This target is a winged helix-turn-helix transcriptional regulator from Actinomycetes, a member of a fold family best known for binding DNA. The sequence we work with may be one domain of the full protein.

Target sequence: MVVKSREREKKTDRVFFALSDATRRDIVTQTLDRERSVSELGRLYPISLTAVQKHVEVLVDARLVSKHRSGREQLVRGEIEQLRRAHQLLDGLEALWRARLERFEDVLSETTRRESE

The binder is a 69-residue minibinder made of three helices, and it starts out like this.

Starting binder sequence: ESLFERRMRRLFRYGLRLYGVEGKDFDKEALNQEFVRKIEAVFARGDLSEDELAHATVRALIDLIKRVQ

Predicted starting complex, target first:
């Protein structure tokens, strides 16, 4: 059993969890073209600054953003290469989703044909 | 609209076409948003394999489509 494979599954789970929230997805988008402070992000959303900080922590854990201090501010930067990798994961899931939709439709169509014949 | 949401919309539309309900009269945007919320809940569980995620996602979409068939 390869330890690297288990760690890859855990990283994948963190990415999917991080992307499960619309605010977290928007934080990534808002920080791709430039860094934004946590204070600035706190002003963009109708939630508490503490809630924004928790969202940023989830995104840092998933490596979709990074955070560093600059003076008195905590700056958040979207990680374009990690986001690209996350979309590669979603590409794989989408292909699986389409194949399963097709299989379900095929089963339903075959059952209907047999009943009407 | 994020890339995530665009992917969900693409899958939603594909499902509507595949099941032949795309031309029917219903609030497609409302149903799409309901789909997105269901997938958000699936992803938020954090304890599903990729296969289990795919199954739950497809089941959610089929259940929604059956409401308008």

The site is all helix. One part runs from the target's T12 to R25, the other from L83 to L108. Its greasy middle includes F16, L90, L93, W97, L101 and F104. Around that sit charges: R25, R98 and R100 are positive, while D91, E94, E102 and E105 are negative. Everything I describe, poses and outcomes alike, is computed by a structure prediction model, not measured, and real binding may differ.

We begin with Y19H, near the end of the binder's helix 1. Y19 packs on the target's E105 and L108, and its side chain hydrogen-bonds to the backbone of E105. Here is the call for Y19H: predicted binding is flat, so the running best stays as it is. H19 keeps the packing but loses the hydrogen bond, which suggests that this bond adds little at the rim.

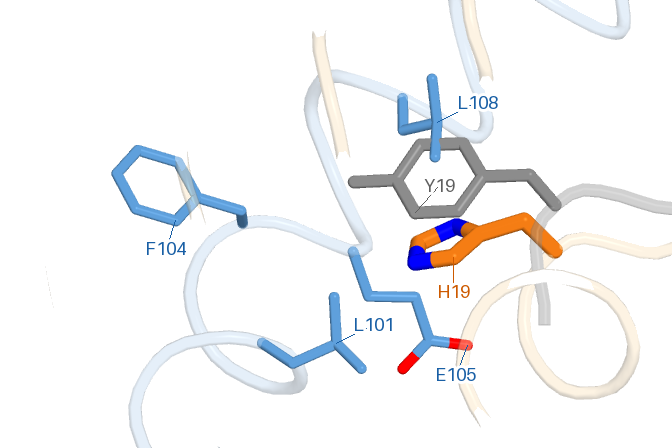
Y19H close-up, with the old side chain in gray, the new one in orange and the target's L101, F104, E105 and L108 in blue. These views use one predicted model apiece and draw its polar contacts as dashes; the discussion ignores those that don't recur across predictions.

The next mutant carries two swaps, R7Y in helix 1 and H55D in helix 3. R7 bonds to the target's H87, packs on L90 and D91, and forms salt bridges with D91 and E94. H55 only comes near R100 and F104. All told, the R7Y/H55D variant is predicted to bind the target more strongly, and both swaps go into the running best. Y7 gives up the salt bridges, keeps the bonds to H87, adds one to D91, and packs across H87, L90, D91 and E94. The likely gain is an aromatic ring that still carries a polar group, though D55, now an acid near R100, may share the credit.

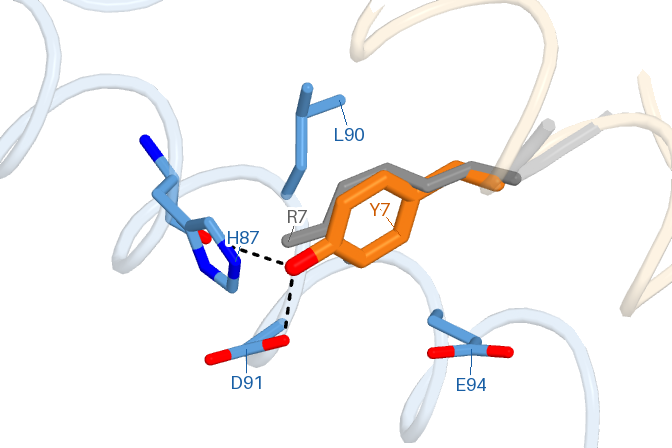
R7Y close-up, with the target's H87, L90, D91 and E94.

Now E50T and A54F, both in helix 3. E50 hydrogen-bonds to the target's T12 and packs on it; A54 is a small residue against L96 and R100. Looked at E50T/A54F today. Predicted call: reduces binding, by a wide margin, and the running best is kept. The model can't settle on a pose, so there are no new contacts to trust. One possible reason is that phenylalanine is too bulky where alanine fits, but the two swaps aren't separated.

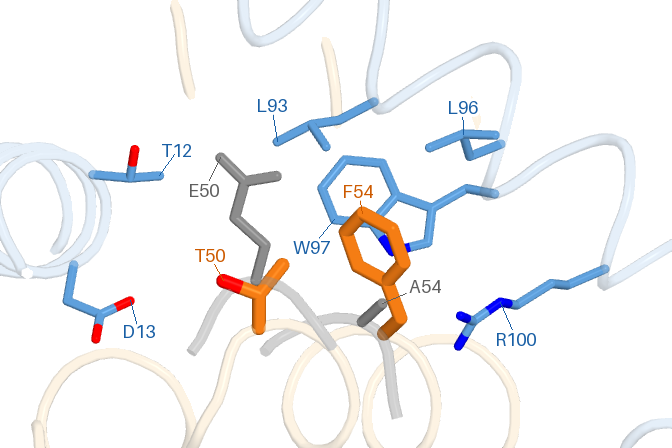
A54F and E50T close-up, with the target's T12, D13, L93, L96, W97 and R100.

Next, L3M at the start of helix 1, with F43Q in helix 2. L3 packs on the target's H87 and L90, and F43 on F16, S20 and W97. Binding-wise, the L3M/F43Q variant is badly impaired, according to the model, and neither swap is kept. M3 holds the same contacts as L3. Q43 turns up against F17, S20 and D21 instead, and the binder's F4 moves onto F16, L19 and S20. A polar glutamine probably suits the greasy pocket poorly, though this is still a double mutant.

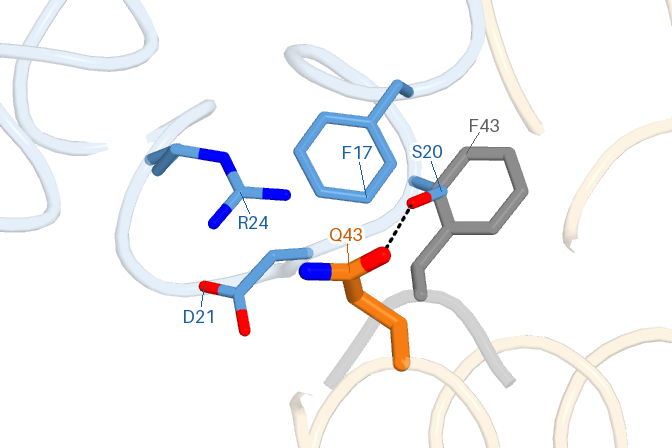
F43Q close-up, the old binder laid onto the new pose, with the target's F17, S20, D21 and R24.

I62T is a single swap late in helix 3, where I62 packs on the target's L101 and F104. The short version for I62T: likely no change in binding, and the running best stands. T62 still touches F104 but lets go of L101. The neighboring V58 and L61 also pack on L101, which may be why the smaller side chain is tolerated.

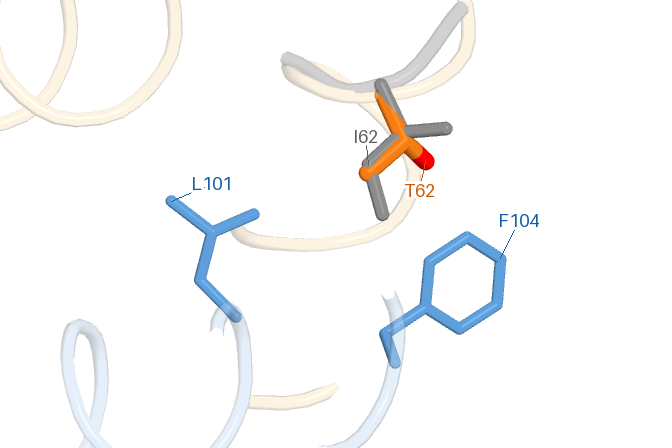
I62T close-up, with the target's L101 and F104.

Then F4L in helix 1 with E40M in helix 2. Both old residues meet the target's R25: F4 packs on it, and E40 forms a salt bridge with it while also packing on S20. Here is the call for F4L/E40M: predicted binding is down, and steeply, so the running best is unchanged. No reliable pose comes back. Methionine can't replace E40's negative charge opposite R25, which may be part of the cost.

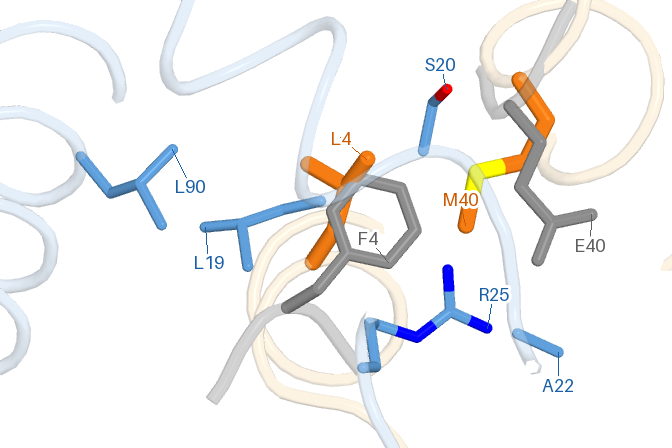
E40M and F4L close-up, with the target's L19, S20, A22, R25 and L90.

Back to position 43, this time alone: F43Y. F43 sits on the target's F16, S20 and W97. All told, the F43Y variant is predicted to bind the target much more weakly, and F43 stays. Y43 keeps only F16, and the binder's L53 loses its own contact with F16. The swap adds just a hydroxyl, so the likely problem is a polar group in a greasy pocket.

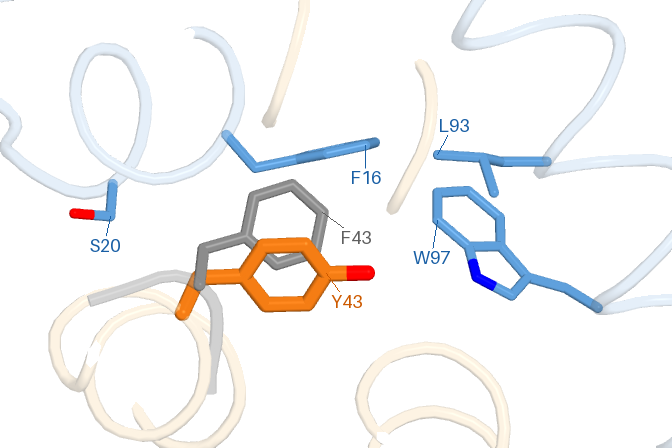
F43Y close-up, with the target's F16, S20, L93 and W97.

F4H comes with L11T, both in helix 1. F4 packs on the target's R25 and L11 on W97. Looked at F4H/L11T today. Predicted call: reduces binding, again by a lot, and the running best holds. The pose is too uncertain to read. Threonine is smaller and more polar than leucine, which may weaken the grip on W97, but F4H could matter as much.

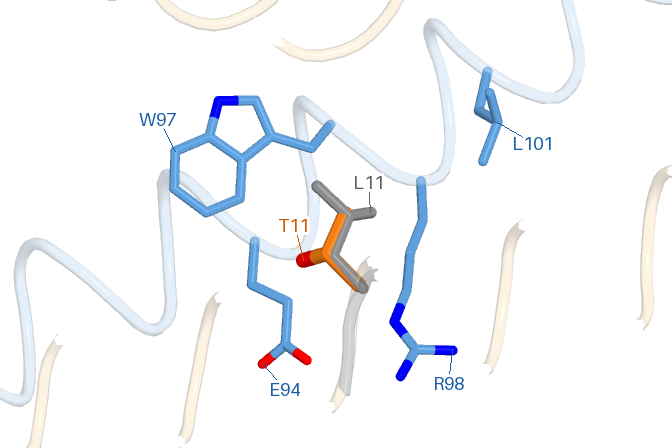
L11T close-up, the variant laid onto the earlier design's pose, with the target's E94, W97, R98 and L101.

Next, F43L with D63E. F43 has the contacts we've seen, and D63, in helix 3, has no steady contact with the target. Binding-wise, the F43L/D63E variant is predicted to be heavily impaired, and it isn't carried on. L43 reaches only F16, and E63 still touches nothing steadily. Leucine lacks the aromatic ring that spans the pocket, so it is the likelier culprit, though not a proven one.

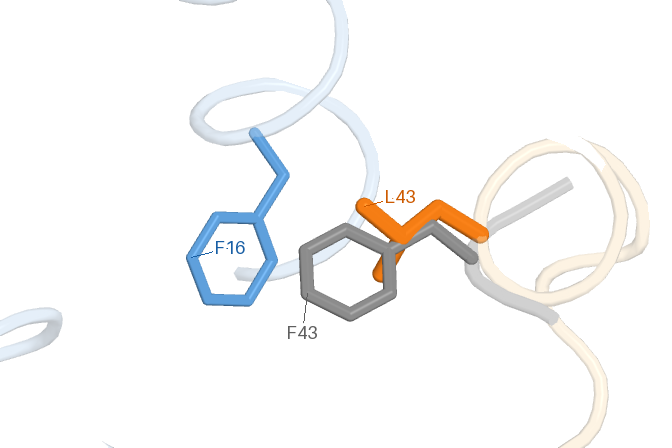
F43L close-up, the old binder laid onto the new pose, with the target's F16.

A44L in helix 2 is paired with E50N in helix 3. A44 lies close to the target's F17 and S20 without firm contact; E50 bonds to T12. The short version for A44L/E50N: likely much worse binding, with the running best intact. The model gives no dependable pose. Leucine's extra bulk beside F17 and S20 may be hard to fit, but the pair hides which swap does the damage.

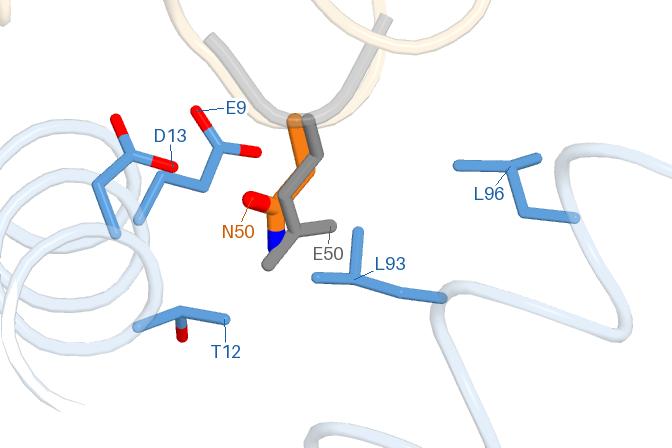
E50N close-up, with the target's E9, T12, D13, L93 and L96.

Now Y7Q with G15W, both in helix 1. Y7 bonds to the target's H87 and D91 and packs on H87, L90, D91 and E94. G15 just comes near L101. Here is the call for Y7Q/G15W: predicted binding is down sharply, and Y7 and G15 remain. Q7 keeps the D91 bond and some packing but loses the bonds to H87, while W15 now packs on L101. Losing the ring at position 7 may hurt, and so may a large tryptophan in place of glycine.

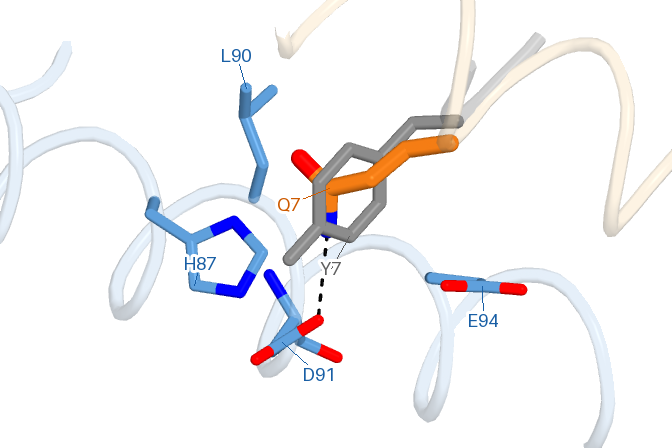
Y7Q close-up, with the target's H87, L90, D91 and E94.

Y7F goes together with F43Y, so a hydroxyl leaves one position and appears at the other. The old residues have the contacts already described. All told, the Y7F/F43Y variant is predicted to bind the target far more weakly, and the running best stays. F7 leaves H87 and D91 for F16, L90, L93, E94 and W97, while Y43 holds F16 and S20. F43Y already does badly alone, so the share due to Y7F is unclear; it does remove the group that bonds to H87 and D91.

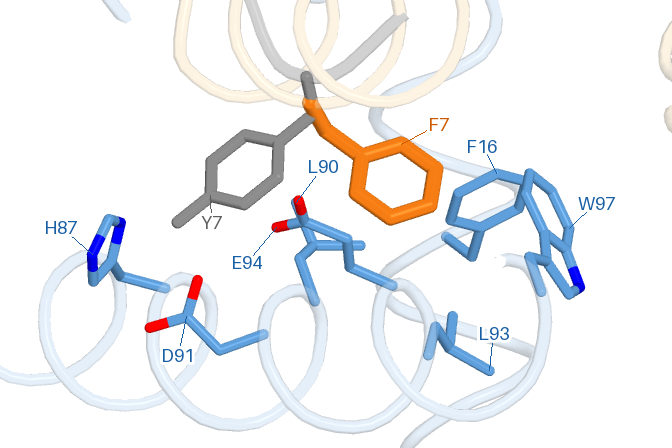
Y7F close-up, with the target's F16, H87, L90, D91, L93, E94 and W97.

F4Y and F43W come next, swapping one aromatic for another at both positions. F4 packs on the target's R25, and F43 on F16, S20 and W97. Looked at F4Y/F43W today. Predicted call: reduces binding, strongly, so both phenylalanines stay. Y4 still packs on R25, and W43 keeps every old contact and adds L90. The contacts don't explain this result.

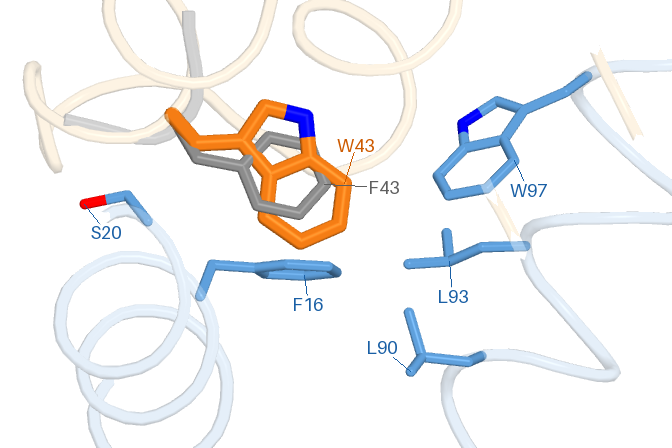
F43W close-up, with the target's F16, S20, L90, L93 and W97.

F4Y returns, now with D47G in the loop between helices 2 and 3. F4 packs on R25, and D47 lies near the target's D13. Binding-wise, the F4Y/D47G variant is predicted to be severely impaired, and the running best is untouched. Y4 stays on R25, and the backbone of G47 hydrogen-bonds to D13, but F43 loses S20 and W97. Glycine is flexible, so a looser loop is one possible reason.

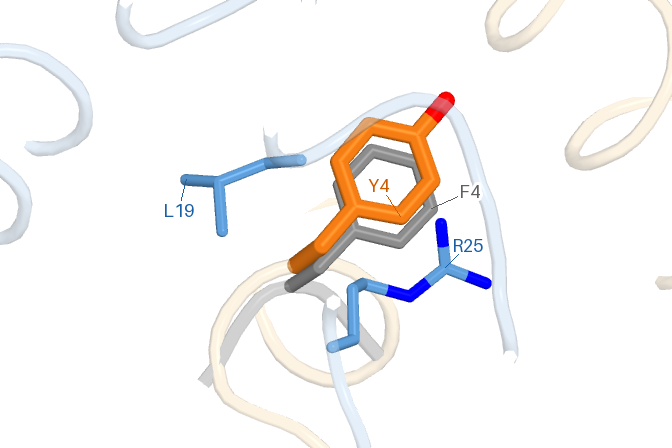
F4Y close-up, with the target's L19 and R25.

L11R and Y14K sit a turn apart in helix 1. L11 packs on the target's W97; Y14 packs on R98, L101 and E102 and bonds to E102. The short version for L11R/Y14K: likely far worse binding, and neither swap is kept. The new pose can't be trusted. Two added positive charges close to the target's R98 may well be unwelcome.

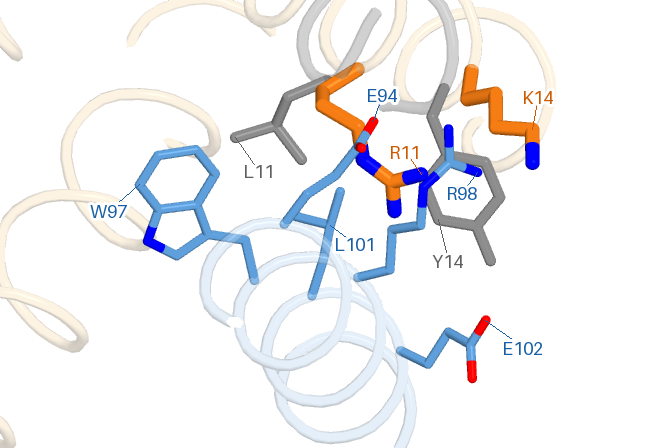
L11R and Y14K close-up, the variant laid onto the earlier design's pose, with the target's E94, W97, R98, L101 and E102.

F43I is joined by A54L. F43 fills its usual pocket, and A54 packs on the target's L96 and R100. Here is the call for F43I/A54L: predicted binding is down a long way, and the running best remains. There is no clear pose to inspect. Isoleucine lacks the ring and leucine is bigger than alanine; either could contribute.

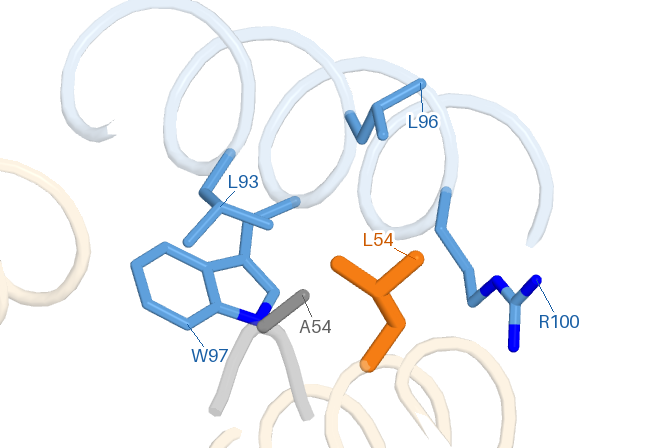
A54L close-up, with the target's L93, L96, W97 and R100.

R10V in helix 1 travels with L53Q in helix 3. R10 forms a salt bridge with the target's E94, though it also sits near the like-charged R98; L53 packs on F16. All told, the R10V/L53Q variant is predicted to bind the target much more weakly, and it is dropped. The pose is unresolved. Valine can't form the salt bridge to E94, a plausible part of the loss.

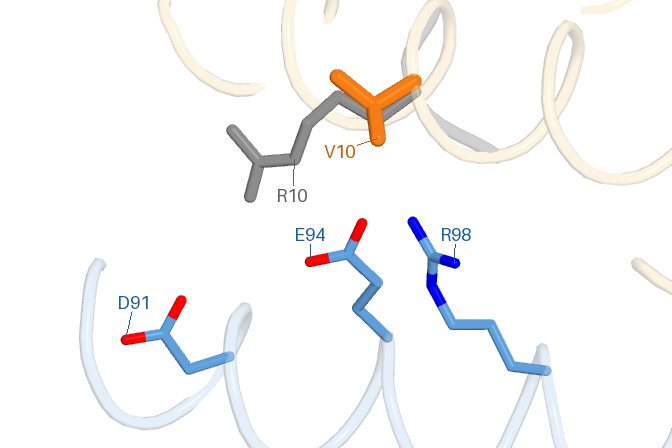
R10V close-up, the variant laid onto the earlier design's pose, with the target's D91, E94 and R98.

Y7W is combined with E40V. Y7 holds the target's H87 and D91, and E40 pairs with R25. Looked at Y7W/E40V today. Predicted call: reduces binding, by a large step, so Y7 and E40 stay. No trustworthy contacts emerge. Valine has no charge to offer R25, which may account for some of it.

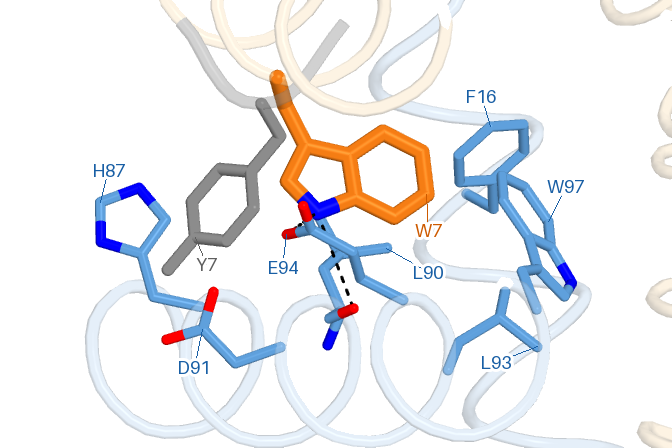
Y7W close-up, with the target's F16, H87, L90, D91, L93, E94 and W97.

M8V is a single swap in helix 1, where M8 packs on the target's W97. Binding-wise, the M8V variant is predicted to be improved, and V8 joins the running best. V8 has no steady contact of its own, while F43 now also packs on L93. The contacts don't fully explain the gain; perhaps a smaller side chain lets its neighbors settle better.

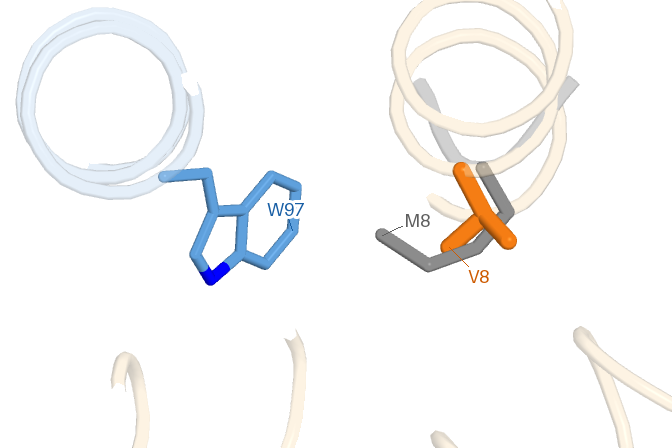
M8V close-up, with the target's W97.

That mutant is the overall best. It carries R7Y, H55D and M8V, and it is predicted to be far better than the start, with a confidently modelled interface.

Final binder sequence: ESLFERYVRRLFRYGLRLYGVEGKDFDKEALNQEFVRKIEAVFARGDLSEDELADATVRALIDLIKRVQ

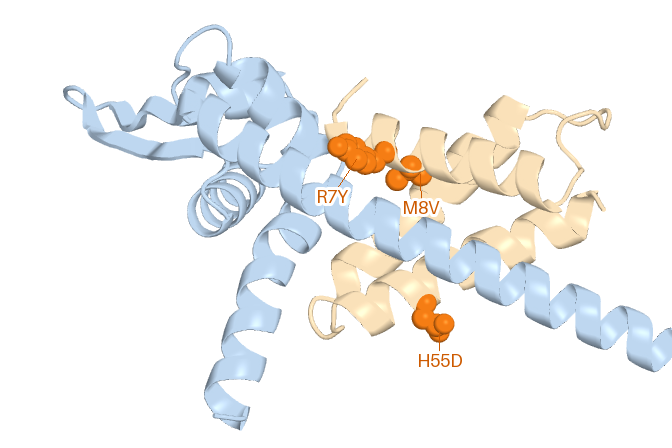
The whole final complex, with the target in pale blue, the binder in pale orange and the side chains that differ from the start as orange spheres.

So what does this target want from a binder? The predictions favor phenylalanine at 43, set among F16, S20, L93 and W97. Tyrosine fails there even alone, and glutamine, leucine, isoleucine and tryptophan all do badly in pairs. At position 7 they favor a ring with a hydroxyl, facing H87, L90, D91 and E94. Tyrosine arrives there with H55D, and the glutamine, phenylalanine and tryptophan mutants that fall behind each carry a second swap.

Charge should answer charge: E40 with R25, R10 with E94, D51 with R100. The losses at 40 and 10 fit that idea, but only in double mutants, and D51 is never tested. Around W97, L101 and F104, greasy side chains such as L11, V58 and L61 do the packing. A54 is probably best kept small, since both larger swaps there come with big predicted losses.

There is some freedom too. Position 19 accepts histidine, position 62 accepts threonine, and position 8 does better with valine than methionine. What to avoid is a polar group in the F43 pocket and, more tentatively, extra bulk at 54 or lost charge opposite R25 and E94.